Fitting a nanobody to a charged helical surface of Sto12a

A surface that mixes charged and nonpolar side chains poses a double problem: a binder must cover the nonpolar groups without stripping water from charges it cannot pair. The site considered here, on the DNA-binding protein Sto12a from Sulfolobaceae, is largely helical and sets lysines and acidic residues among alanine, valine, leucine, isoleucine and phenylalanine.

Target sequence: MMKEKLESKKDEIRCCYKITDTDVAVLLKMVEIEKPITSEELADIFKLSKTTVENSLKKLIELGLVVRTKTEGKKIGRPKYYYSISSNILEKIRNDLLNCAKRMELAAT

Starting nanobody sequence: QLQLVESGGGLVQAGGSMRLSCAASRNVDFDYMGWHRQAPGKQRELVAKIVAGLEFYADSVKGRFTISRDNTKNTVYLQMNSLKVEDTAVYYCAAYSLSRKKDYWGQGTQVTVSS

In silico complex, binder last:
Amino acid sequence: MMKEKLESKKDEIRCCYKITDTDVAVLLKMVEIEKPITSEELADIFKLSKTTVENSLKKLIELGLVVRTKTEGKKIGRPKYYYSISSNILEKIRNDLLNCAKRMELAAT
Amino acid sequence: QLQLVESGGGLVQAGGSMRLSCAASRNVDFDYMGWHRQAPGKQRELVAKIVAGLEFYADSVKGRFTISRDNTKNTVYLQMNSLKVEDTAVYYCAAYSLSRKKDYWGQGTQVTVSS
């Protein structure tokens, strides 16, 4: 339901957020999964490098669409990061698209 | 156990069309489905993939090929239009399941485009 709703708006999401098709695909996959996921797992899904996926995740975090969390209680080795969609993702995207449309309307006047 | 089975390959004249199908032998949720191809003497290359409902294409086929997926049947299709002799290759279906952490490949189907 949520994934299908957002999938129908993929072009508007891409345009208004000024992101790539890959970035949109990462977002939509995370919405489908609905639970925290690592950049390695996303890289395996997309058959992309971990670096490429992390670049997409950085953009999505900057836009407020994705949240990164550290592994808790782990003191050994490198920290492990998990990524999840922001709460109320549908309402956030709806509001961002409405603001984008308003901005375009003003530019046309 | 789980097999990807391609169908629809064969011989076609340049400028023609052909549709490939690939179905999984079991109902598995794939996070990735796609098509690769290997021409004689060349490396296997990505043709098209579909992830999260989004389609990605190699530059050489963009505008001519269309990938699609039937989510209810775990079936992926490749509609190939305006075929060129350069499209002659063995076409392989590929899929990935995160829950199983496993890649799946079909046996391949020959596509031959004659001038």
């Amino acid at each position: 339901m949520m994934k299908e709703k957002l999938e129908s708006k993929k072009d508007e999401i891409r345009c208004c957020y000024k992101i790539t098709d890959t970035d949109v695909a990462v977002l939509l996959k995370m919405v489908e999964i609905e639970k925290p996921i690592t950049s390695e797992e996303l890289a395996d899904i997309f058959k992309l490098s971990k670096t490429t996926v992390e670049n997409s995740l950085k953009k999505l975090i900057e836009l407020g669409l994705v949240v990164r969390t550290k592994t808790e209680g782990k003191k050994i080795g490198r920290p492990k990061y998990y990524y999840s969609i922001s709460s109320n993702i549908l309402e956030k995207i709806r509001n961002d698209l409405l603001n984008c449309a308003k901005r375009m309307e003003l530019a046309a006047t | 156990q789980l097999q990807l089975v391609e169908s629809g390959g064969g011989l076609v004249q340049a400028g023609g069309s052909m549709r490939l199908s690939c179905a999984a032998s079991r109902n598995v949720d794939f996070d990735y489905m796609g098509w690769h191809r290997q021409a004689p003497g060349k490396q296997r290359e990505l043709v098209a993939k579909i992830v999260a409902g989004l389609e990605f294409y190699a530059d050489s086929v963009k505008g001519r090929f269309t990938i699609s997926r039937d989510n209810t049947k775990n079936t992926v299709y490749l509609q190939m239009n305006s075929l060129k002799v350069e499209d002659t290759a063995v076409y392989y279906c590929a899929a990935y399941s995160l829950s199983r952490k496993k890649d799946y490949w079909g046996q391949g189907t020959q596509v031959t485009v004659s001038s």

All structures and binding effects described here are computed predictions rather than measurements. Residues are numbered sequentially along each chain, not by an antibody convention. Each step makes one swap in the baseline, the best binder so far, and is judged against it. The binder's three recognition loops are called CDR1, CDR2 and CDR3.

Step 1. Computationally, the binder carrying Gly53 to Glu in CDR2 binds less favorably than the baseline. The glycine only grazes the target's Glu7 and Lys10, and the variant has no reliably predicted binding geometry. A new carboxylate may be repelled by Glu7, or the loop may need the flexibility of glycine.

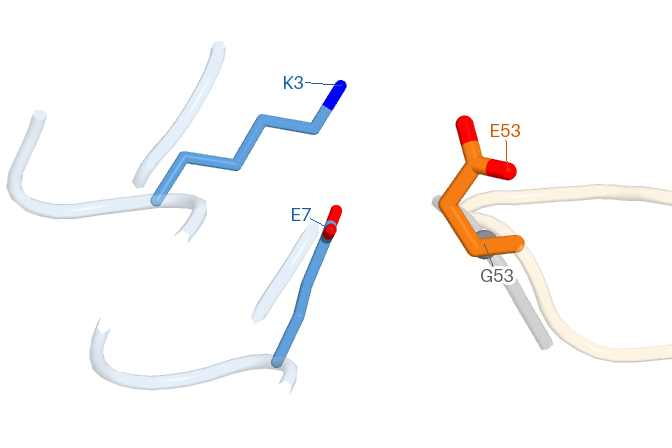
Gly53 to Glu near target Lys3 and Glu7, with the old side chain gray, the new one orange and target residues blue. Here and below, any dashes link polar atoms that lie close in one sampled model; the discussion ignores those that don't recur across predictions.

Step 2. Swapping Ala52 to Trp in CDR2 is predicted to leave a much weaker binder. The alanine methyl rests against target Leu28 and Lys29, whereas the variant cannot be placed with confidence. An indole ring is probably too large for this space.

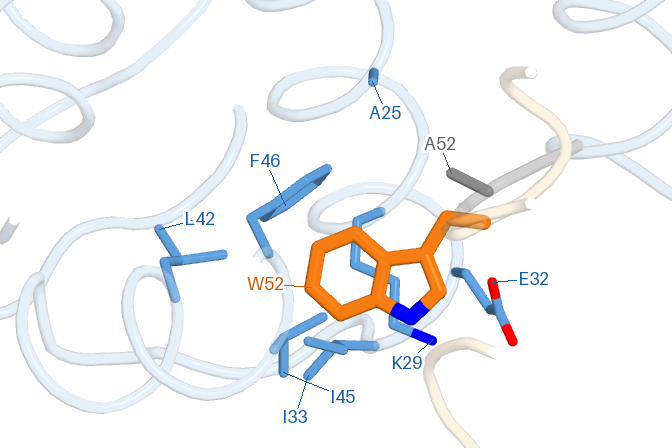
Ala52 to Trp, laid onto the earlier design's pose, with target residues including Ala25, Lys29, Ile45 and Phe46.

Step 3. The CDR2 swap Lys49 to Val is classified as strongly reducing predicted affinity. The lysine donates a hydrogen bond to the backbone of target Phe46. The variant's placement is uncertain, but a valine side chain cannot make that bond, which plausibly explains the loss.

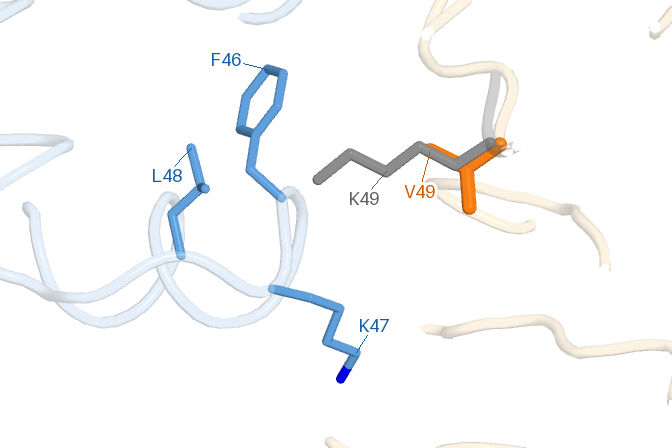
Lys49 to Val beside target Phe46, Lys47 and Leu48.

Step 4. Consider Leu98 to Arg in CDR3, which greatly hurts modelled binding. Leucine lies against target Glu41 and Ile45. Although arginine could in principle pair with Glu41, no dependable complex emerges, suggesting that the leucine's nonpolar fit matters more than a complementary charge.

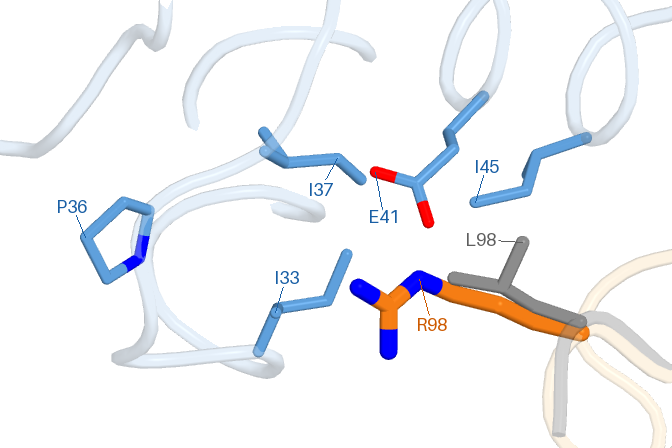
Leu98 to Arg among target Ile33, Pro36, Ile37, Glu41 and Ile45.

Step 5. In the calculations, the binder carrying Leu54 to Asp in CDR2 binds far less favorably than the baseline. Leucine covers target Lys10, Val24 and Ala25, while the contacts of aspartate remain unresolved. Holding a carboxylate against the valine and alanine would likely carry a heavy desolvation cost, even with a lysine nearby.

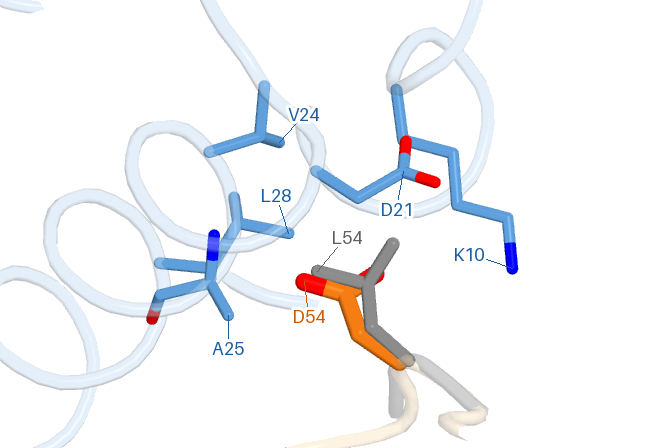
Leu54 to Asp, superimposed on the earlier design's pose, with target Lys10, Asp21, Val24, Ala25 and Leu28.

Step 6. Swapping Tyr96 to Phe in CDR3 is expected to weaken binding. Tyrosine sits against target Asp44, Ile45 and Lys47, and without its hydroxyl the bound arrangement becomes doubtful. The hydroxyl may suit these partly charged surroundings, though no specific hydrogen bond is identified to explain the loss.

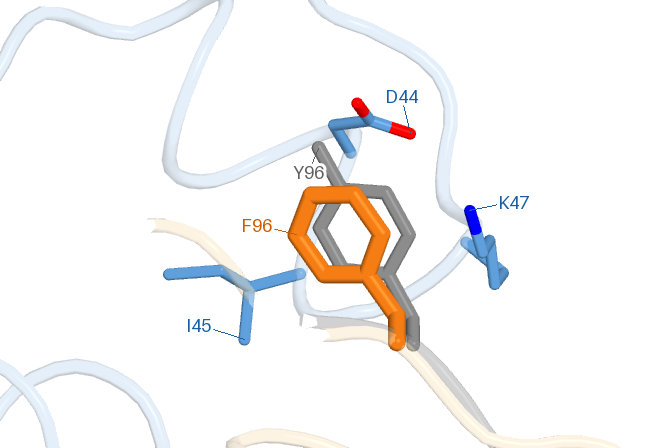
Tyr96 to Phe beside target Asp44, Ile45 and Lys47.

Step 7. The CDR2 swap Glu55 to Ser is classified as enhancing predicted affinity. Neither residue keeps a steady contact with the target, so contacts do not explain the gain. An indirect effect on loop shape or overall charge is possible. Ser55 is carried forward in the new baseline.

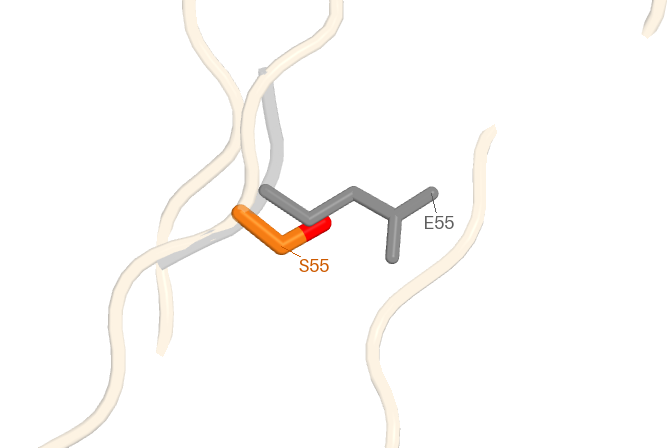
Glu55 to Ser, with no target residue close enough to be drawn.

Step 8. Consider Asp31 to Arg in CDR1, which sharply impairs predicted binding. The aspartate forms a salt bridge with target Lys29 and touches Ile45, though it also lies near the like-charged Glu32. The variant has no trustworthy placement. Any attraction between arginine and Glu32 apparently fails to offset losing the bridge and setting a positive charge beside Lys29.

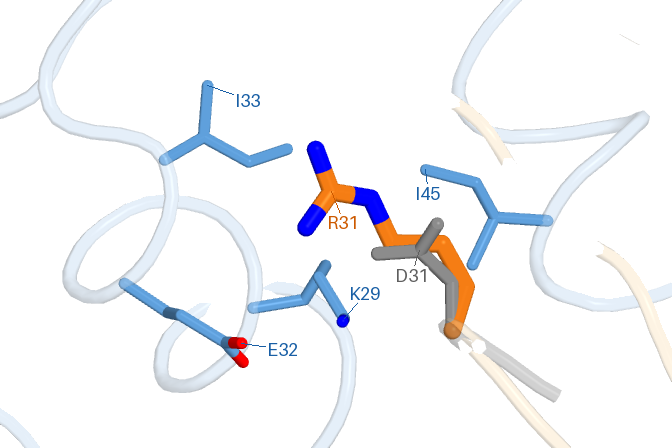
Asp31 to Arg, laid onto the earlier design's pose, with target Lys29, Glu32, Ile33 and Ile45.

Step 9. Computationally, the binder carrying Leu98 to Val compares very unfavorably with the baseline. Valine is still nonpolar, but may be too short to reach target Glu41 and Ile45 as leucine does; its own contacts cannot be assigned. Together with the arginine result, this suggests that the position depends on shape as well as hydrophobicity.

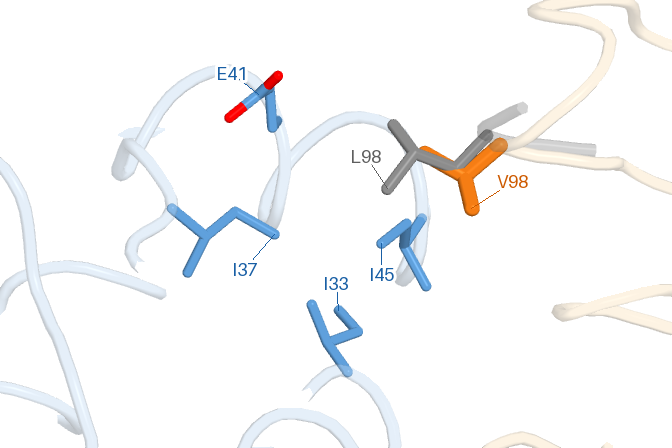
Leu98 to Val among target Ile33, Ile37, Glu41 and Ile45.

Step 10. Swapping Tyr32 to Asp in CDR1 is predicted to give a far weaker binder. The tyrosine lies against target Lys47, and the variant yields no convincing complex despite offering that lysine an opposite charge. A broad ring probably supplies packing that a short carboxylate cannot replace.

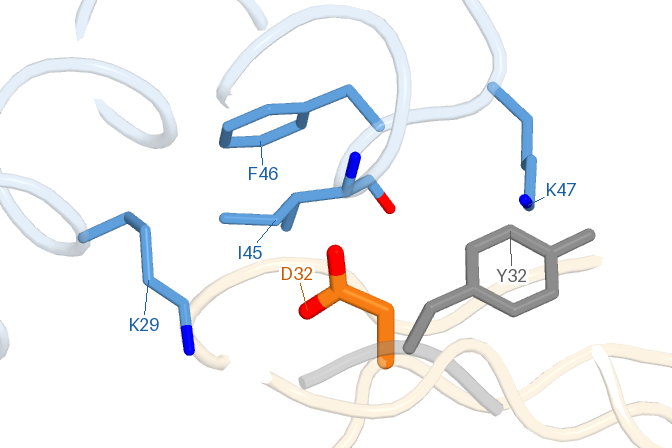
Tyr32 to Asp, superimposed on the earlier design's pose, with target Lys29, Ile45, Phe46 and Lys47.

Step 11. Asp31 to Asn is classified by the prediction as strongly affinity-reducing. Asparagine is close to aspartate in size but cannot form the salt bridge with target Lys29, and the variant's binding mode is unclear. Since both neutralizing and reversing the charge are costly, the negative charge itself appears to matter.

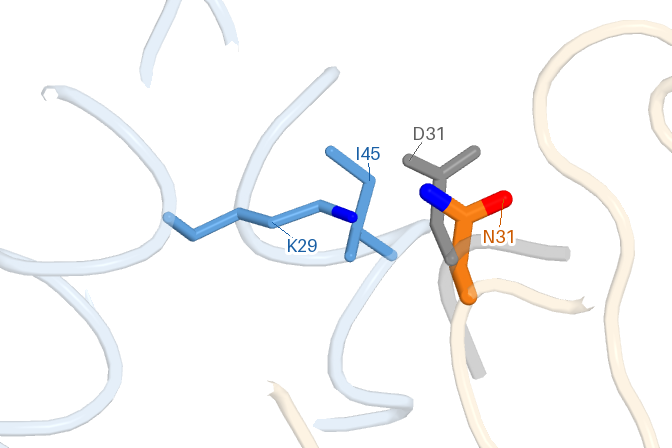
Asp31 to Asn beside target Lys29 and Ile45.

Step 12. Take Asp103 to Lys in CDR3, which severely hurts computed binding. The aspartate forms a salt bridge with target Lys47, while the variant cannot be positioned reliably. The reversal likely turns attraction into repulsion, at a lysine that binder Tyr32 and Tyr96 also engage.

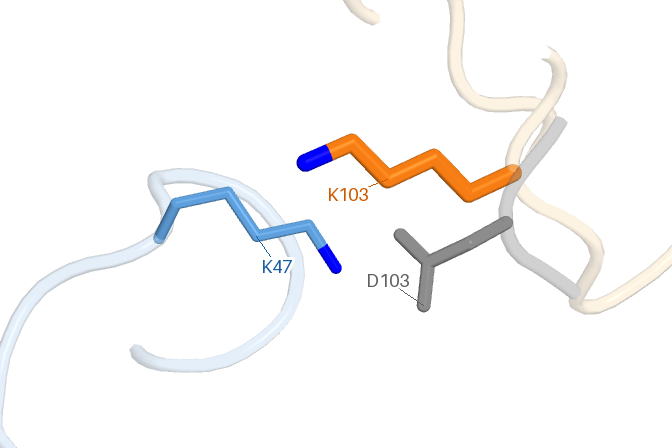
Asp103 to Lys beside target Lys47.

Step 13. As modelled, the binder carrying Gly53 to Pro binds less favorably than the baseline. In this baseline the glycine backbone makes a hydrogen bond with target Lys10, and whether it survives the swap is uncertain. Proline restricts the backbone, so this loss and the earlier one with glutamate both fit a need for conformations open to glycine.

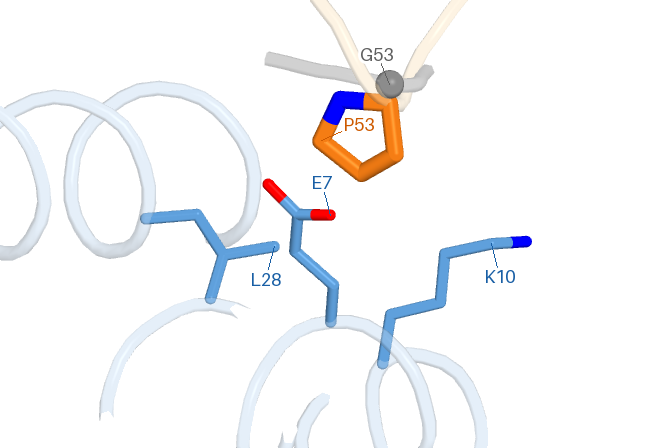
Gly53 to Pro near target Glu7, Lys10 and Leu28.

Step 14. Swapping Leu54 to Glu is expected to leave a weaker binder. Leucine here contacts target Lys10, Asp21 and Ala25, and the variant settles into no well-defined complex. Like aspartate, glutamate would bring negative charge to a partly nonpolar patch beside Asp21. Its longer chain may explain the milder penalty, although the two swaps start from different baselines.

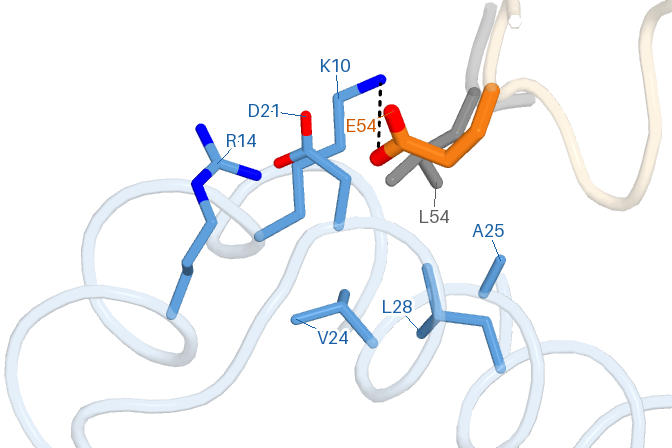
Leu54 to Glu with target residues including Lys10, Asp21, Val24 and Ala25.

Step 15. The CDR2 swap Phe56 to Leu is classified as reducing predicted affinity. The ring spans target Asp21, Thr22 and Ala25, whereas no firm contacts can be given for leucine. Both are nonpolar, so the larger, flatter face of phenylalanine may simply fit this stretch of helix better.

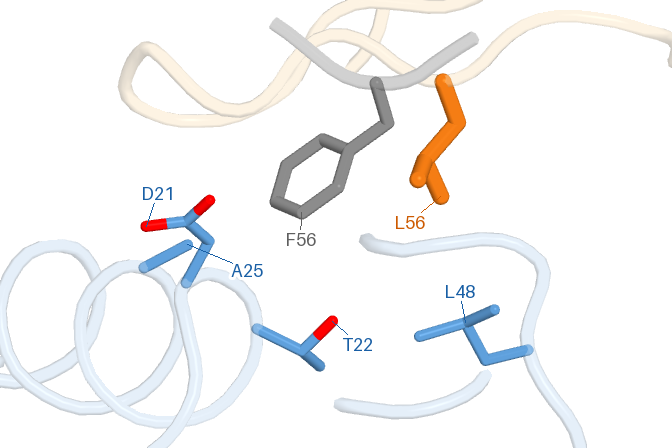
Phe56 to Leu near target Asp21, Thr22, Ala25 and Leu48.

Step 16. Consider Ala52 to Gly, which greatly helps predicted binding. Alanine presses on target Ala25, Leu28 and Lys29; glycine only brushes these residues and Phe46, while binder Val51 gains contact with target Ile45. Removing the methyl may let the loop settle more comfortably against the helix, a reading consistent with the heavy cost of tryptophan. Gly52 joins Ser55 in the baseline.

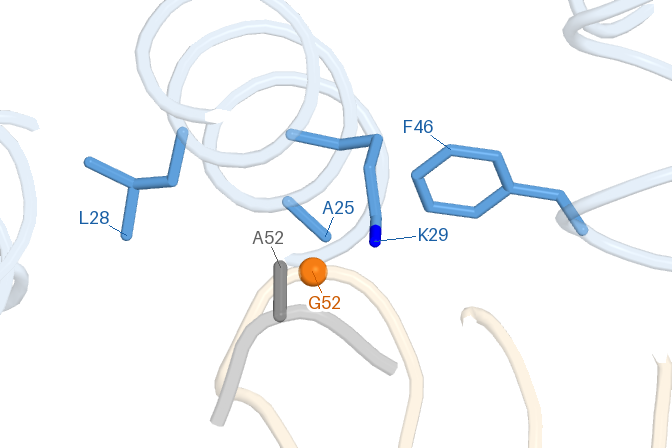
Ala52 to Gly beside target Ala25, Leu28, Lys29 and Phe46.

Step 17. Computationally, the binder carrying Lys49 to Tyr binds far less favorably than the baseline. The lysine still bonds to the backbone of target Phe46, and the variant's orientation is unresolved. Unlike valine, tyrosine has a hydrogen-bond donor in its side chain, so the two losses suggest that the reach, flexibility or charge of lysine is also needed.

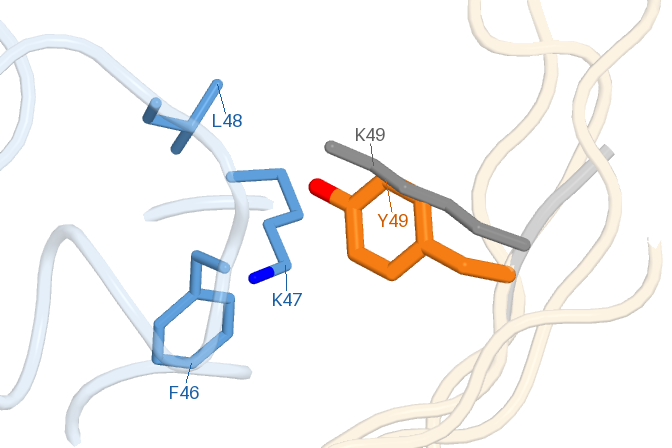
Lys49 to Tyr beside target Phe46, Lys47 and Leu48.

Step 18. Swapping Gly53 to Glu, now alongside Gly52 and Ser55, is predicted to leave a much weaker binder. The glycine lightly touches target Lys3, Glu7 and Lys10, and glutamate again gives no secure placement. The penalty is larger than in step 1, perhaps because the altered loop has less room for a side chain here.

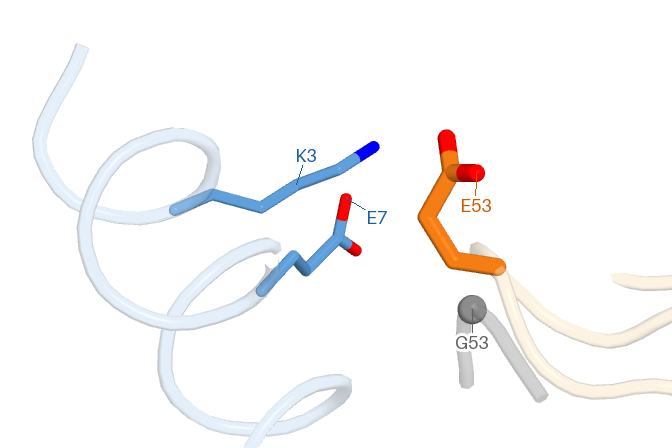
Gly53 to Glu near target Lys3 and Glu7.

The best design is that of step 16, combining Glu55 to Ser with Ala52 to Gly. It is predicted to bind far better than the starting nanobody, and its interface is modelled with confidence.

Final sequence: QLQLVESGGGLVQAGGSMRLSCAASRNVDFDYMGWHRQAPGKQRELVAKIVGGLSFYADSVKGRFTISRDNTKNTVYLQMNSLKVEDTAVYYCAAYSLSRKKDYWGQGTQVTVSS

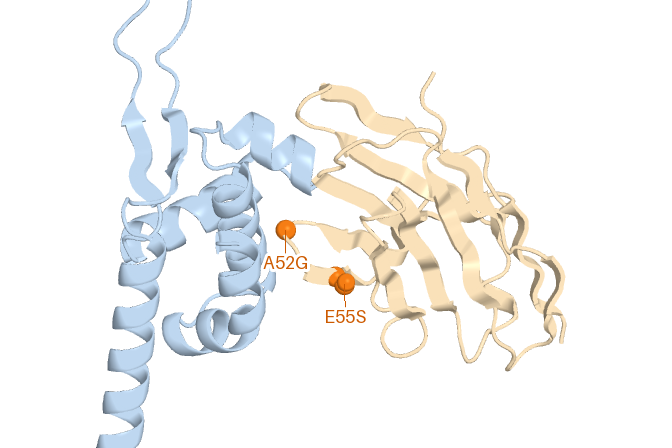
The whole final complex, with the target pale blue, the binder pale orange and the changed binder residues, Gly52 and Ser55, as orange spheres.

The predictions favor a binder that combines closely fitted packing with a few specific polar contacts. Binder Asp31 and Asp103 supply negative charges for target Lys29 and Lys47, respectively, and binder Lys49 reaches the backbone of target Phe46. Aromatic side chains are preferred at binder Tyr32 and Tyr96, around target Ile45 and Lys47, with the hydroxyl retained at position 96, and at binder Phe56, over target Asp21, Thr22 and Ala25. Leucine suits binder position 54, against target Val24 and Ala25, and position 98, against target Glu41 and Ile45. Binder Val51, which no step varies, adds packing against target Ile45 and Phe46.

Within CDR2, the predictions also favor glycine at positions 52 and 53 and serine over glutamate at 55. They disfavor adding bulk at those glycines, removing or reversing the paired charges, trimming the leucine and aromatic side chains, and trading packing for a new charge merely because an opposite charge lies nearby on the target.